Scientist: The target is dihydroneopterin aldolase from Hyphomicrobiaceae.

Target sequence: MITGNLLKDPQTSSGMTVAADKILVRGLSVDAFVGVHDFEHDKRQNLSIDIEITTVSDYARLVRETGRYISYGDAVKFVRDIAGSDRHIELVETWAEEIADFVLQNELVASVAVTVLKTEIFAEAAGVGITIERQSQ

Starting minibinder: SREEERREILKEYSEKLKKINVTMDVDKNGKLTFVARLREGDESEDARRRQWKRMLALINQLSEELRAVQ

Here is the predicted structure of the unmutated complex.
Amino acid sequence: MITGNLLKDPQTSSGMTVAADKILVRGLSVDAFVGVHDFEHDKRQNLSIDIEITTVSDYARLVRETGRYISYGDAVKFVRDIAGSDRHIELVETWAEEIADFVLQNELVASVAVTVLKTEIFAEAAGVGITIERQSQ
Amino acid sequence: SREEERREILKEYSEKLKKINVTMDVDKNGKLTFVARLREGDESEDARRRQWKRMLALINQLSEELRAVQ
């Protein structure tokens, strides 16, 4: 019998295995210089950004014991700082990669999925973009 | 009917987009989203640019067909 095993949920520690938690940023809207065409260099375009962070197992316990945590606010600030700068990023993939790299600096992150959508390309669409997923080493 | 034809067009293009690793979905407001997926261990910048261009071409074709059945 597994000692200390309780019903699994993302907030509960058990004796054998503990599920990872998820930390979500959904629908973060920023205006940024993006795109490969010459006409895109003078005008910011709207991006909708989702960030899904999967924590290491037993995250809640580690936060309690160490005081370290994953700050979604820092990820939001990182995105806003790029968007508010004069930097032009040609590909939405580069946007996603830089966000993922930033998030993965935290040792408590096991993986991250980042979706970046251009929202203004087609009137019929809420967005067109990409998703990447990256694992911690 | 117009609605049946619309659904068939969306299904056809969903299949075409899936072949180039693009997911077409409908949000809660009935609007379409198009998301390209990046494969782990993939890709040259040229391959990503080609996927992006193919995706946009298919979306433009879809848009034209949907307007034709309104």

Colleague: All structures and binding changes here are computational predictions, not observations.

Scientist: What happens when the binder's Trp52 goes to Glu?

Colleague: That mutant scores below the starting design. From the binder's second helix, Trp52 lies against the target's Val92, Lys118, Val128, Gly129 and Ile130. Glu gives up that largely nonpolar contact and brings a negative charge near the target's Glu93, probably adding repulsion.

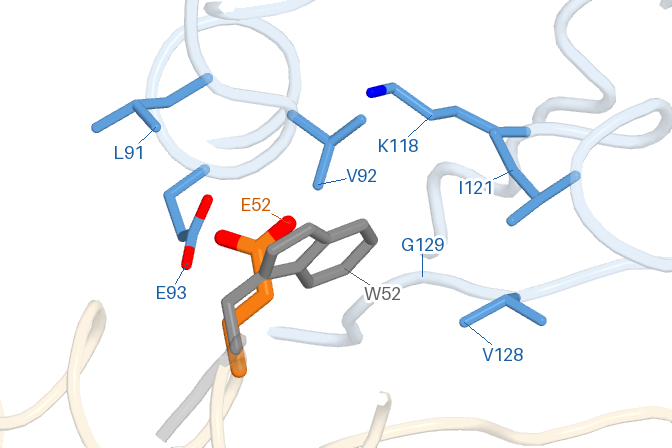
Trp52 to Glu near target Val92, Glu93 and Val128, with the old side chain gray, the new one orange and target residues blue. Each close-up shows one of several predicted models, with close polar atoms joined by dashes; only those that persist from model to model count as bonds in the text.

Scientist: And Leu32 to Ala, Trp52 to Pro and Asn60 to Gln together?

Colleague: They are predicted to be damaging. Originally, binder Leu32 makes a backbone hydrogen bond with target Ala126, and binder Asn60 touches target Phe122. The mutant has no reliable placement, so its contacts are unknown. Proline could disrupt the helix while removing the Trp ring, but no edit is isolated.

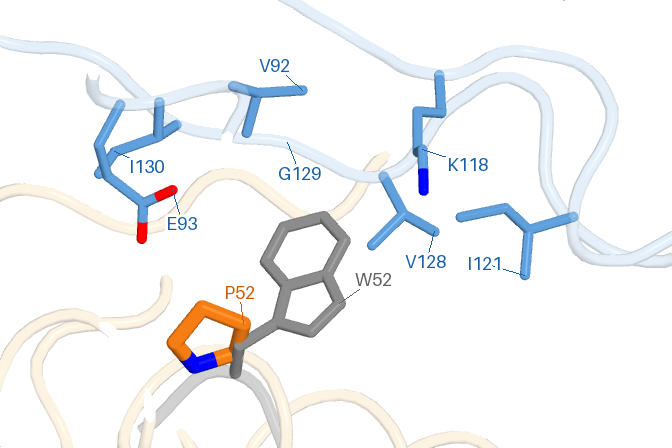
Trp52 to Pro, with target Val92, Lys118 and Val128.

Scientist: How does Ser63 to Ile fare?

Colleague: It scores above the starting design and becomes the running best. This second-helix position trades a hydrogen bond to target Glu124 for packing against Glu124 and Phe122, whose ring plausibly suits a nonpolar neighbor. Binder Leu38 also gains contact with target Glu93.

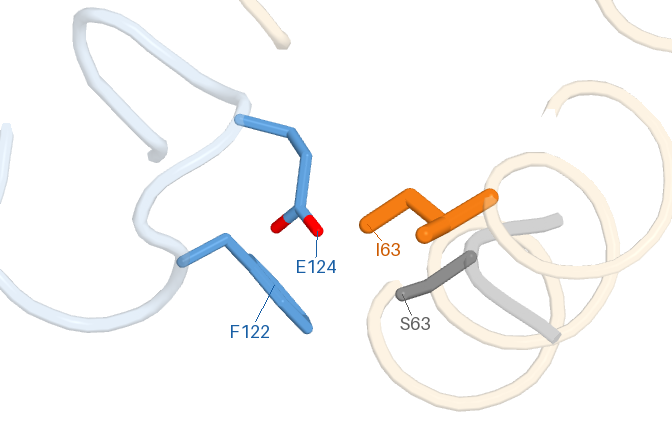
Ser63 to Ile, with target Phe122 and Glu124.

Scientist: Keeping Ile63, what about Ile59 to Thr?

Colleague: The prediction is that it's damaging. One helical turn from position 63, Ile59 touches target Phe122 and Val128, whereas Thr reaches only Phe122. Binder Leu56 loses Phe122, though binder Arg49 gains target Leu91. A hydroxyl may sit poorly on this greasy patch.

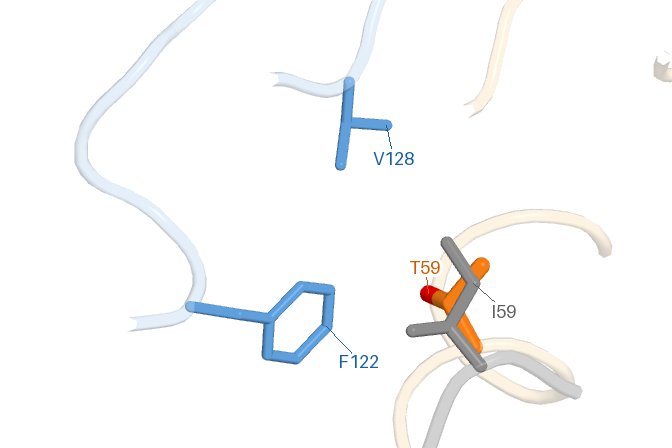
Ile59 to Thr, with target Phe122 and Val128.

Scientist: What does Val35 to Tyr do?

Colleague: It is predicted to be tolerated, scoring about level, and isn't carried forward. On the binder's second strand, either side chain rests against target Ile130 and Thr131, so the ring seems to add little. Binder Thr33 picks up target Leu117.

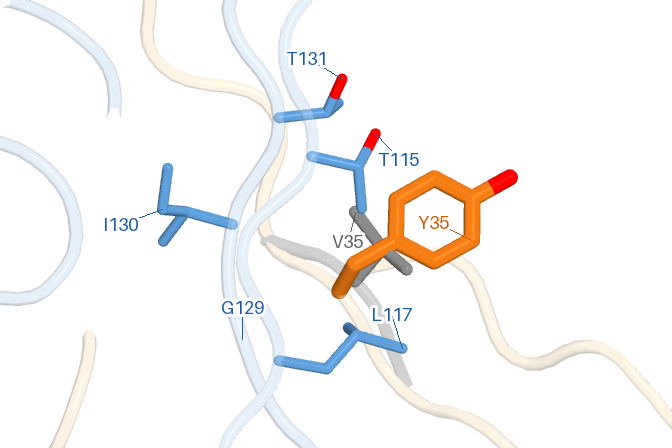
Val35 to Tyr, with target Leu117, Ile130 and Thr131.

Scientist: Suppose we combine Val35 to Arg, Ala36 to Phe and Arg67 to Ile.

Colleague: That scores far below the running best. Binder Arg35 touches target Thr115, Leu117 and Ile130 and hydrogen-bonds to Thr131, while binder Phe36 keeps Ala's backbone bonds to target Gly129 and Thr131. In the second helix, Ile67 only grazes target Glu124, where Arg made a salt bridge. That loss, or crowding along the strand, could contribute, but the effects can't be separated.

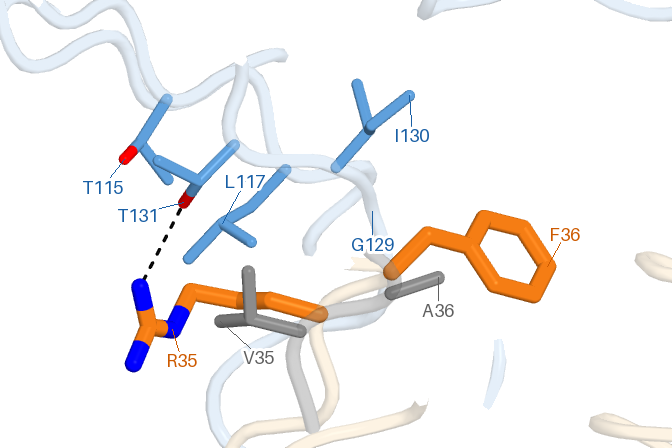
Val35 to Arg and Ala36 to Phe, with target Thr115, Leu117, Ile130 and Thr131.

Scientist: And Ile59 to Ala?

Colleague: This is predicted to be advantageous, giving a new running best. Ala keeps target Phe122 and loses Val128, as Thr does, so losing Val128 can't alone explain Thr's result. Binder Leu32 now makes a backbone hydrogen bond with target Glu124 and touches Ala125. Perhaps a small, nonpolar, helix-friendly residue lets the binder settle against that target loop.

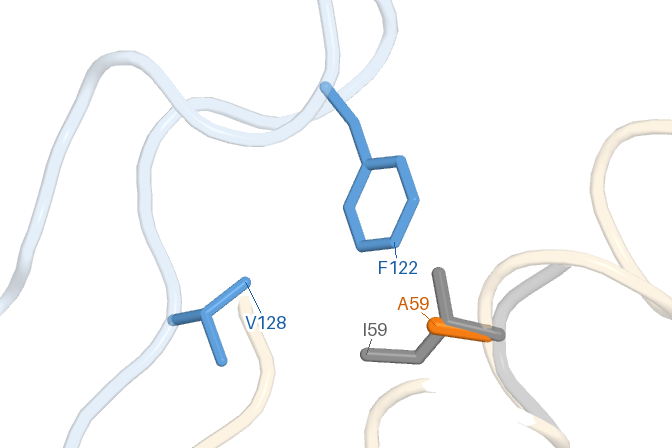
Ile59 to Ala, with target Phe122 and Val128.

Scientist: With Ala59 in place, how about Glu5 to Leu, Ala36 to Arg and Arg48 to Lys?

Colleague: The combination scores above the running best and replaces it. Binder position 5, in the first helix, has no lasting target contact either way. Arg36 retains the backbone bonds and trades contact with target Ile130 for a salt bridge to Glu93. Lys48, in the second helix, still touches target Glu93, adds Leu91 and shifts its salt bridge from Glu93 to Glu97. Binder Lys31 also gains target Glu124. Pairing both glutamates may help, though no single edit can be credited.

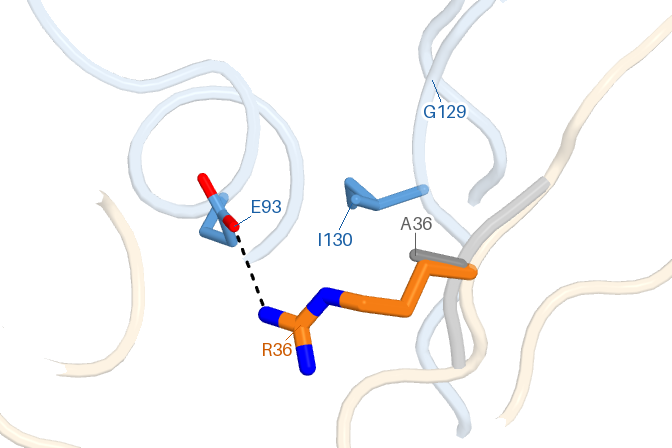
Ala36 to Arg, with target Glu93, Gly129 and Ile130.

Scientist: Building on that, what about Arg37 to Asp?

Colleague: It scores below the running best. Asp keeps this strand position's contact with target Thr131 but loses the salt bridge to Glu133, the likely cost. Binder Lys31 also loses target Glu124, and binder Leu38's new contacts with target Ile130 and Arg134 apparently don't compensate.

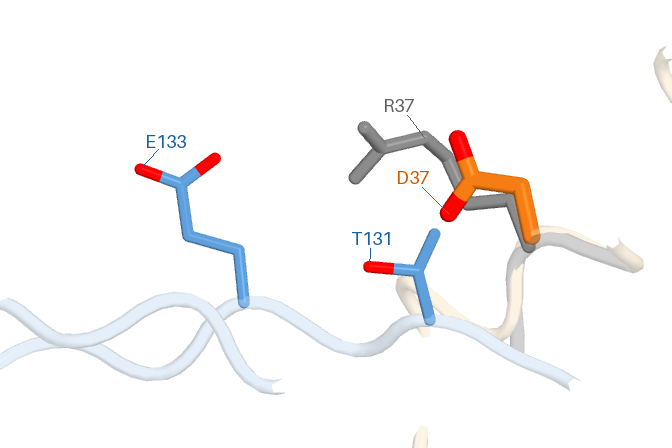
Arg37 to Asp, with target Thr131 and Glu133.

Scientist: Does Val35 to Ile change anything?

Colleague: The score hardly moves, so Val stays. Ile, similarly branched and suited to a strand, keeps target Ile130 and Thr131 and reaches Leu117 without evident benefit.

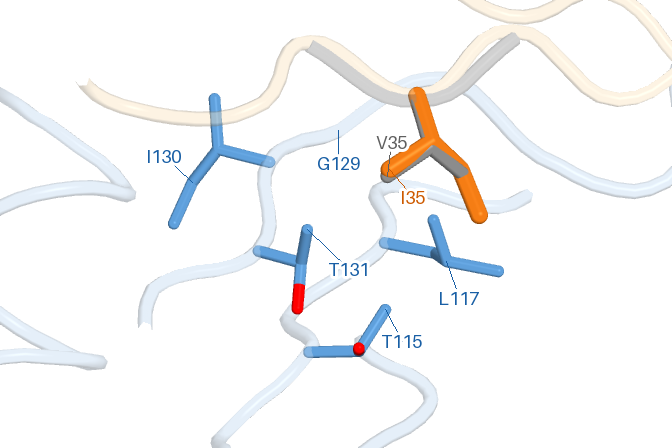
Val35 to Ile, with target Leu117, Ile130 and Thr131.

Scientist: And Glu40 to Asp?

Colleague: It is predicted to be neutral and isn't kept. From a binder loop, Glu40 only brushes target Glu133, Arg134 and Gln135, and the shorter Asp makes no persistent contact. There seems little to lose.

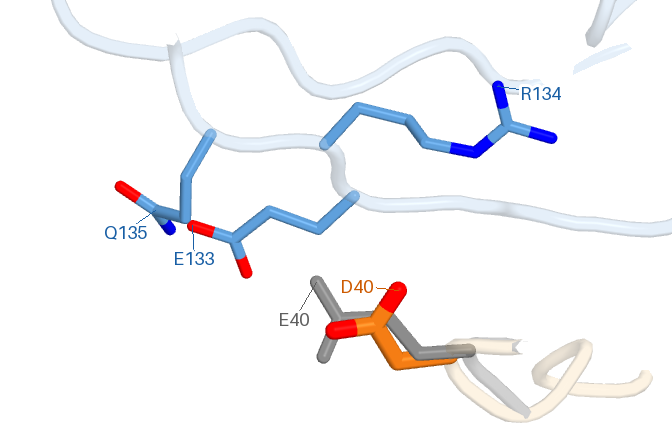
Glu40 to Asp, with target Glu133, Arg134 and Gln135.

Scientist: What about Lys31 to Leu, Arg36 to Gln and Arg49 to Met?

Colleague: Together they are predicted to be damaging. On the binder's strand, Leu31 touches target Glu124 and Ala126 but lacks Lys's hydrogen bond to the Ala123 backbone, and Gln36 loses the salt bridge to target Glu93. Helical Met49 still touches the target's Val36 but can't pair with Glu90. Binder Trp52 also swaps target Ile121 for Ile130. Removing positive charges from an acidic surface is a plausible shared cause.

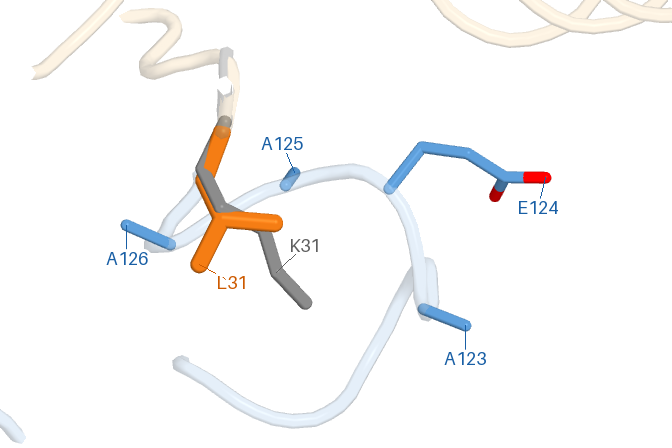
Lys31 to Leu, with target Ala123, Glu124, Ala125 and Ala126.

Scientist: How does Val35 to Asn do?

Colleague: It scores below the running best, despite hydrogen bonding to target Thr131, backbone included, and still touching Ile130. Asn is more polar and less suited to strands than Val, Ile or Tyr, which may outweigh those bonds.

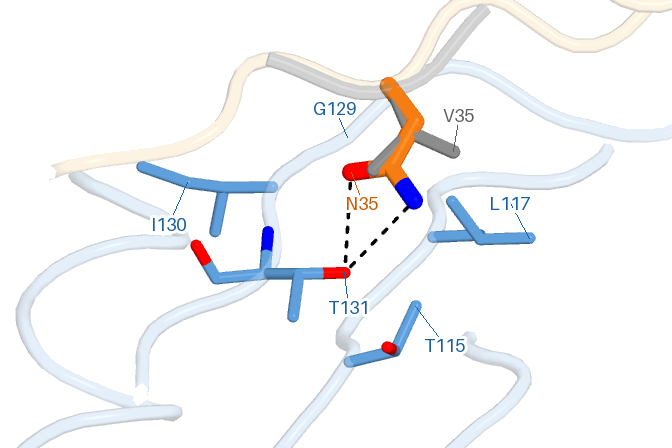
Val35 to Asn, with target Ile130 and Thr131.

Scientist: And Phe34 to Ile, Val35 to Phe and Met55 to Phe?

Colleague: This mutant also scores below the running best. Binder Ile34 keeps the strand's backbone bonds to target Gly127 and Gly129 but loses the ring's packing against Ala125 and Val128. Phe35 retains target Ile130 and Thr131, and helical Phe55 retains Val128. Binder Lys31, Glu45 and Trp52 lose target Glu124, Leu91 and Ile121, respectively, while binder Arg67 gains packing against Glu124. The missing ring at 34 is a suspect, though it isn't tested alone.

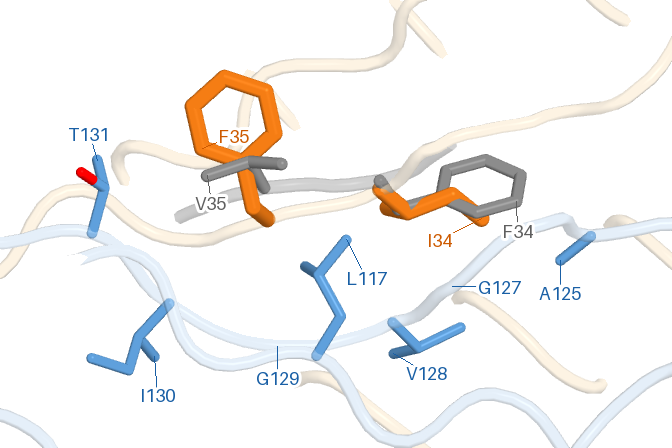
Phe34 to Ile and Val35 to Phe, with target Ala125, Val128, Ile130 and Thr131.

Scientist: What if Lys48 goes back to Arg?

Colleague: That is predicted to be tolerated, with about the same score, so Lys stays. Both touch target Leu91 and Glu93 and pair with Glu97, although binder Lys31 loses target Glu124 here. This suggests the earlier gain owes more to Arg36 or Leu5 than to Lys48.

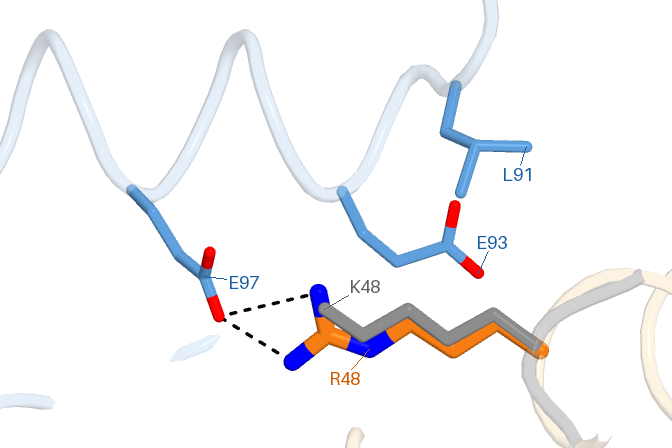
Lys48 to Arg, with target Leu91, Glu93 and Glu97.

Scientist: How about Arg37 to Glu, Leu38 to Phe and Asn60 to Ile?

Colleague: The set is predicted to be damaging. Binder Glu37 loses the salt bridge to target Glu133 and scarcely reaches Thr131. In the following loop, Phe38 adds target Glu97 and Ile130 to Leu's contacts. Helical Ile60 touches target Phe122 as Asn does, and binder Trp52 loses target Gly129. The charge reversal echoes Asp37, but the other edits may contribute.

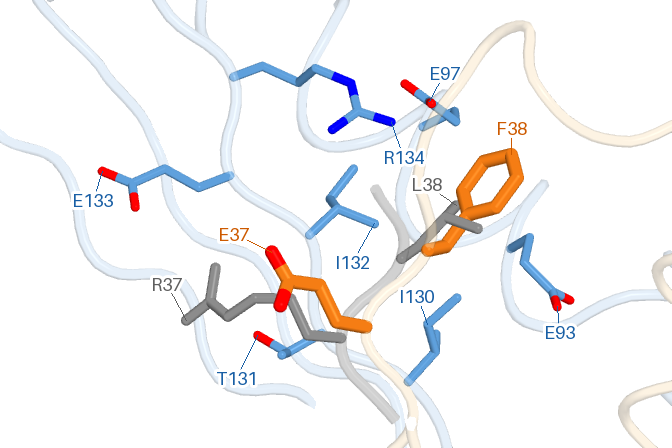
Leu38 to Phe and Arg37 to Glu, with target Glu93, Glu97, Thr131 and Glu133.

Scientist: So which design is best overall?

Colleague: The one carrying Glu5 to Leu, Ala36 to Arg, Arg48 to Lys, Ile59 to Ala and Ser63 to Ile. It scores far above the start, and its predicted interface is confident.

Final sequence: SREELRREILKEYSEKLKKINVTMDVDKNGKLTFVRRLREGDESEDAKRRQWKRMLALANQLIEELRAVQ

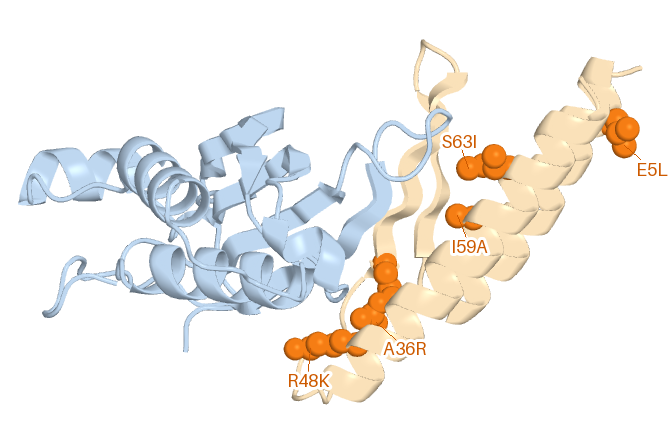
The whole final complex, with the target pale blue, the binder pale orange and side chains that differ from the start as orange spheres.

Scientist: What does this target want from a binder?

Colleague: The predictions favor a binder strand, through positions 32, 34, 36 and 38, whose backbone pairs with the target from Glu124 to Thr131. Beside it, binder Phe34, Trp52, Met55 and Leu56 cover the nonpolar patch around target Val128. Near target Phe122, they favor a small Ala at binder position 59 and a nonpolar Ile at 63. Binder position 35 accepts Val, Ile or Tyr.

They also favor positive side chains facing the target's glutamates: binder Arg36 to Glu93, Arg37 to Glu133, Lys or Arg48 to Glu97, Arg49 to Glu90 and Arg67 to Glu124, though several of these are supported only by combined edits. They argue against acidic residues at binder positions 37 and 52, Asn at 35 and Thr at 59, and, less directly, against proline at 52 or losing the ring at 34.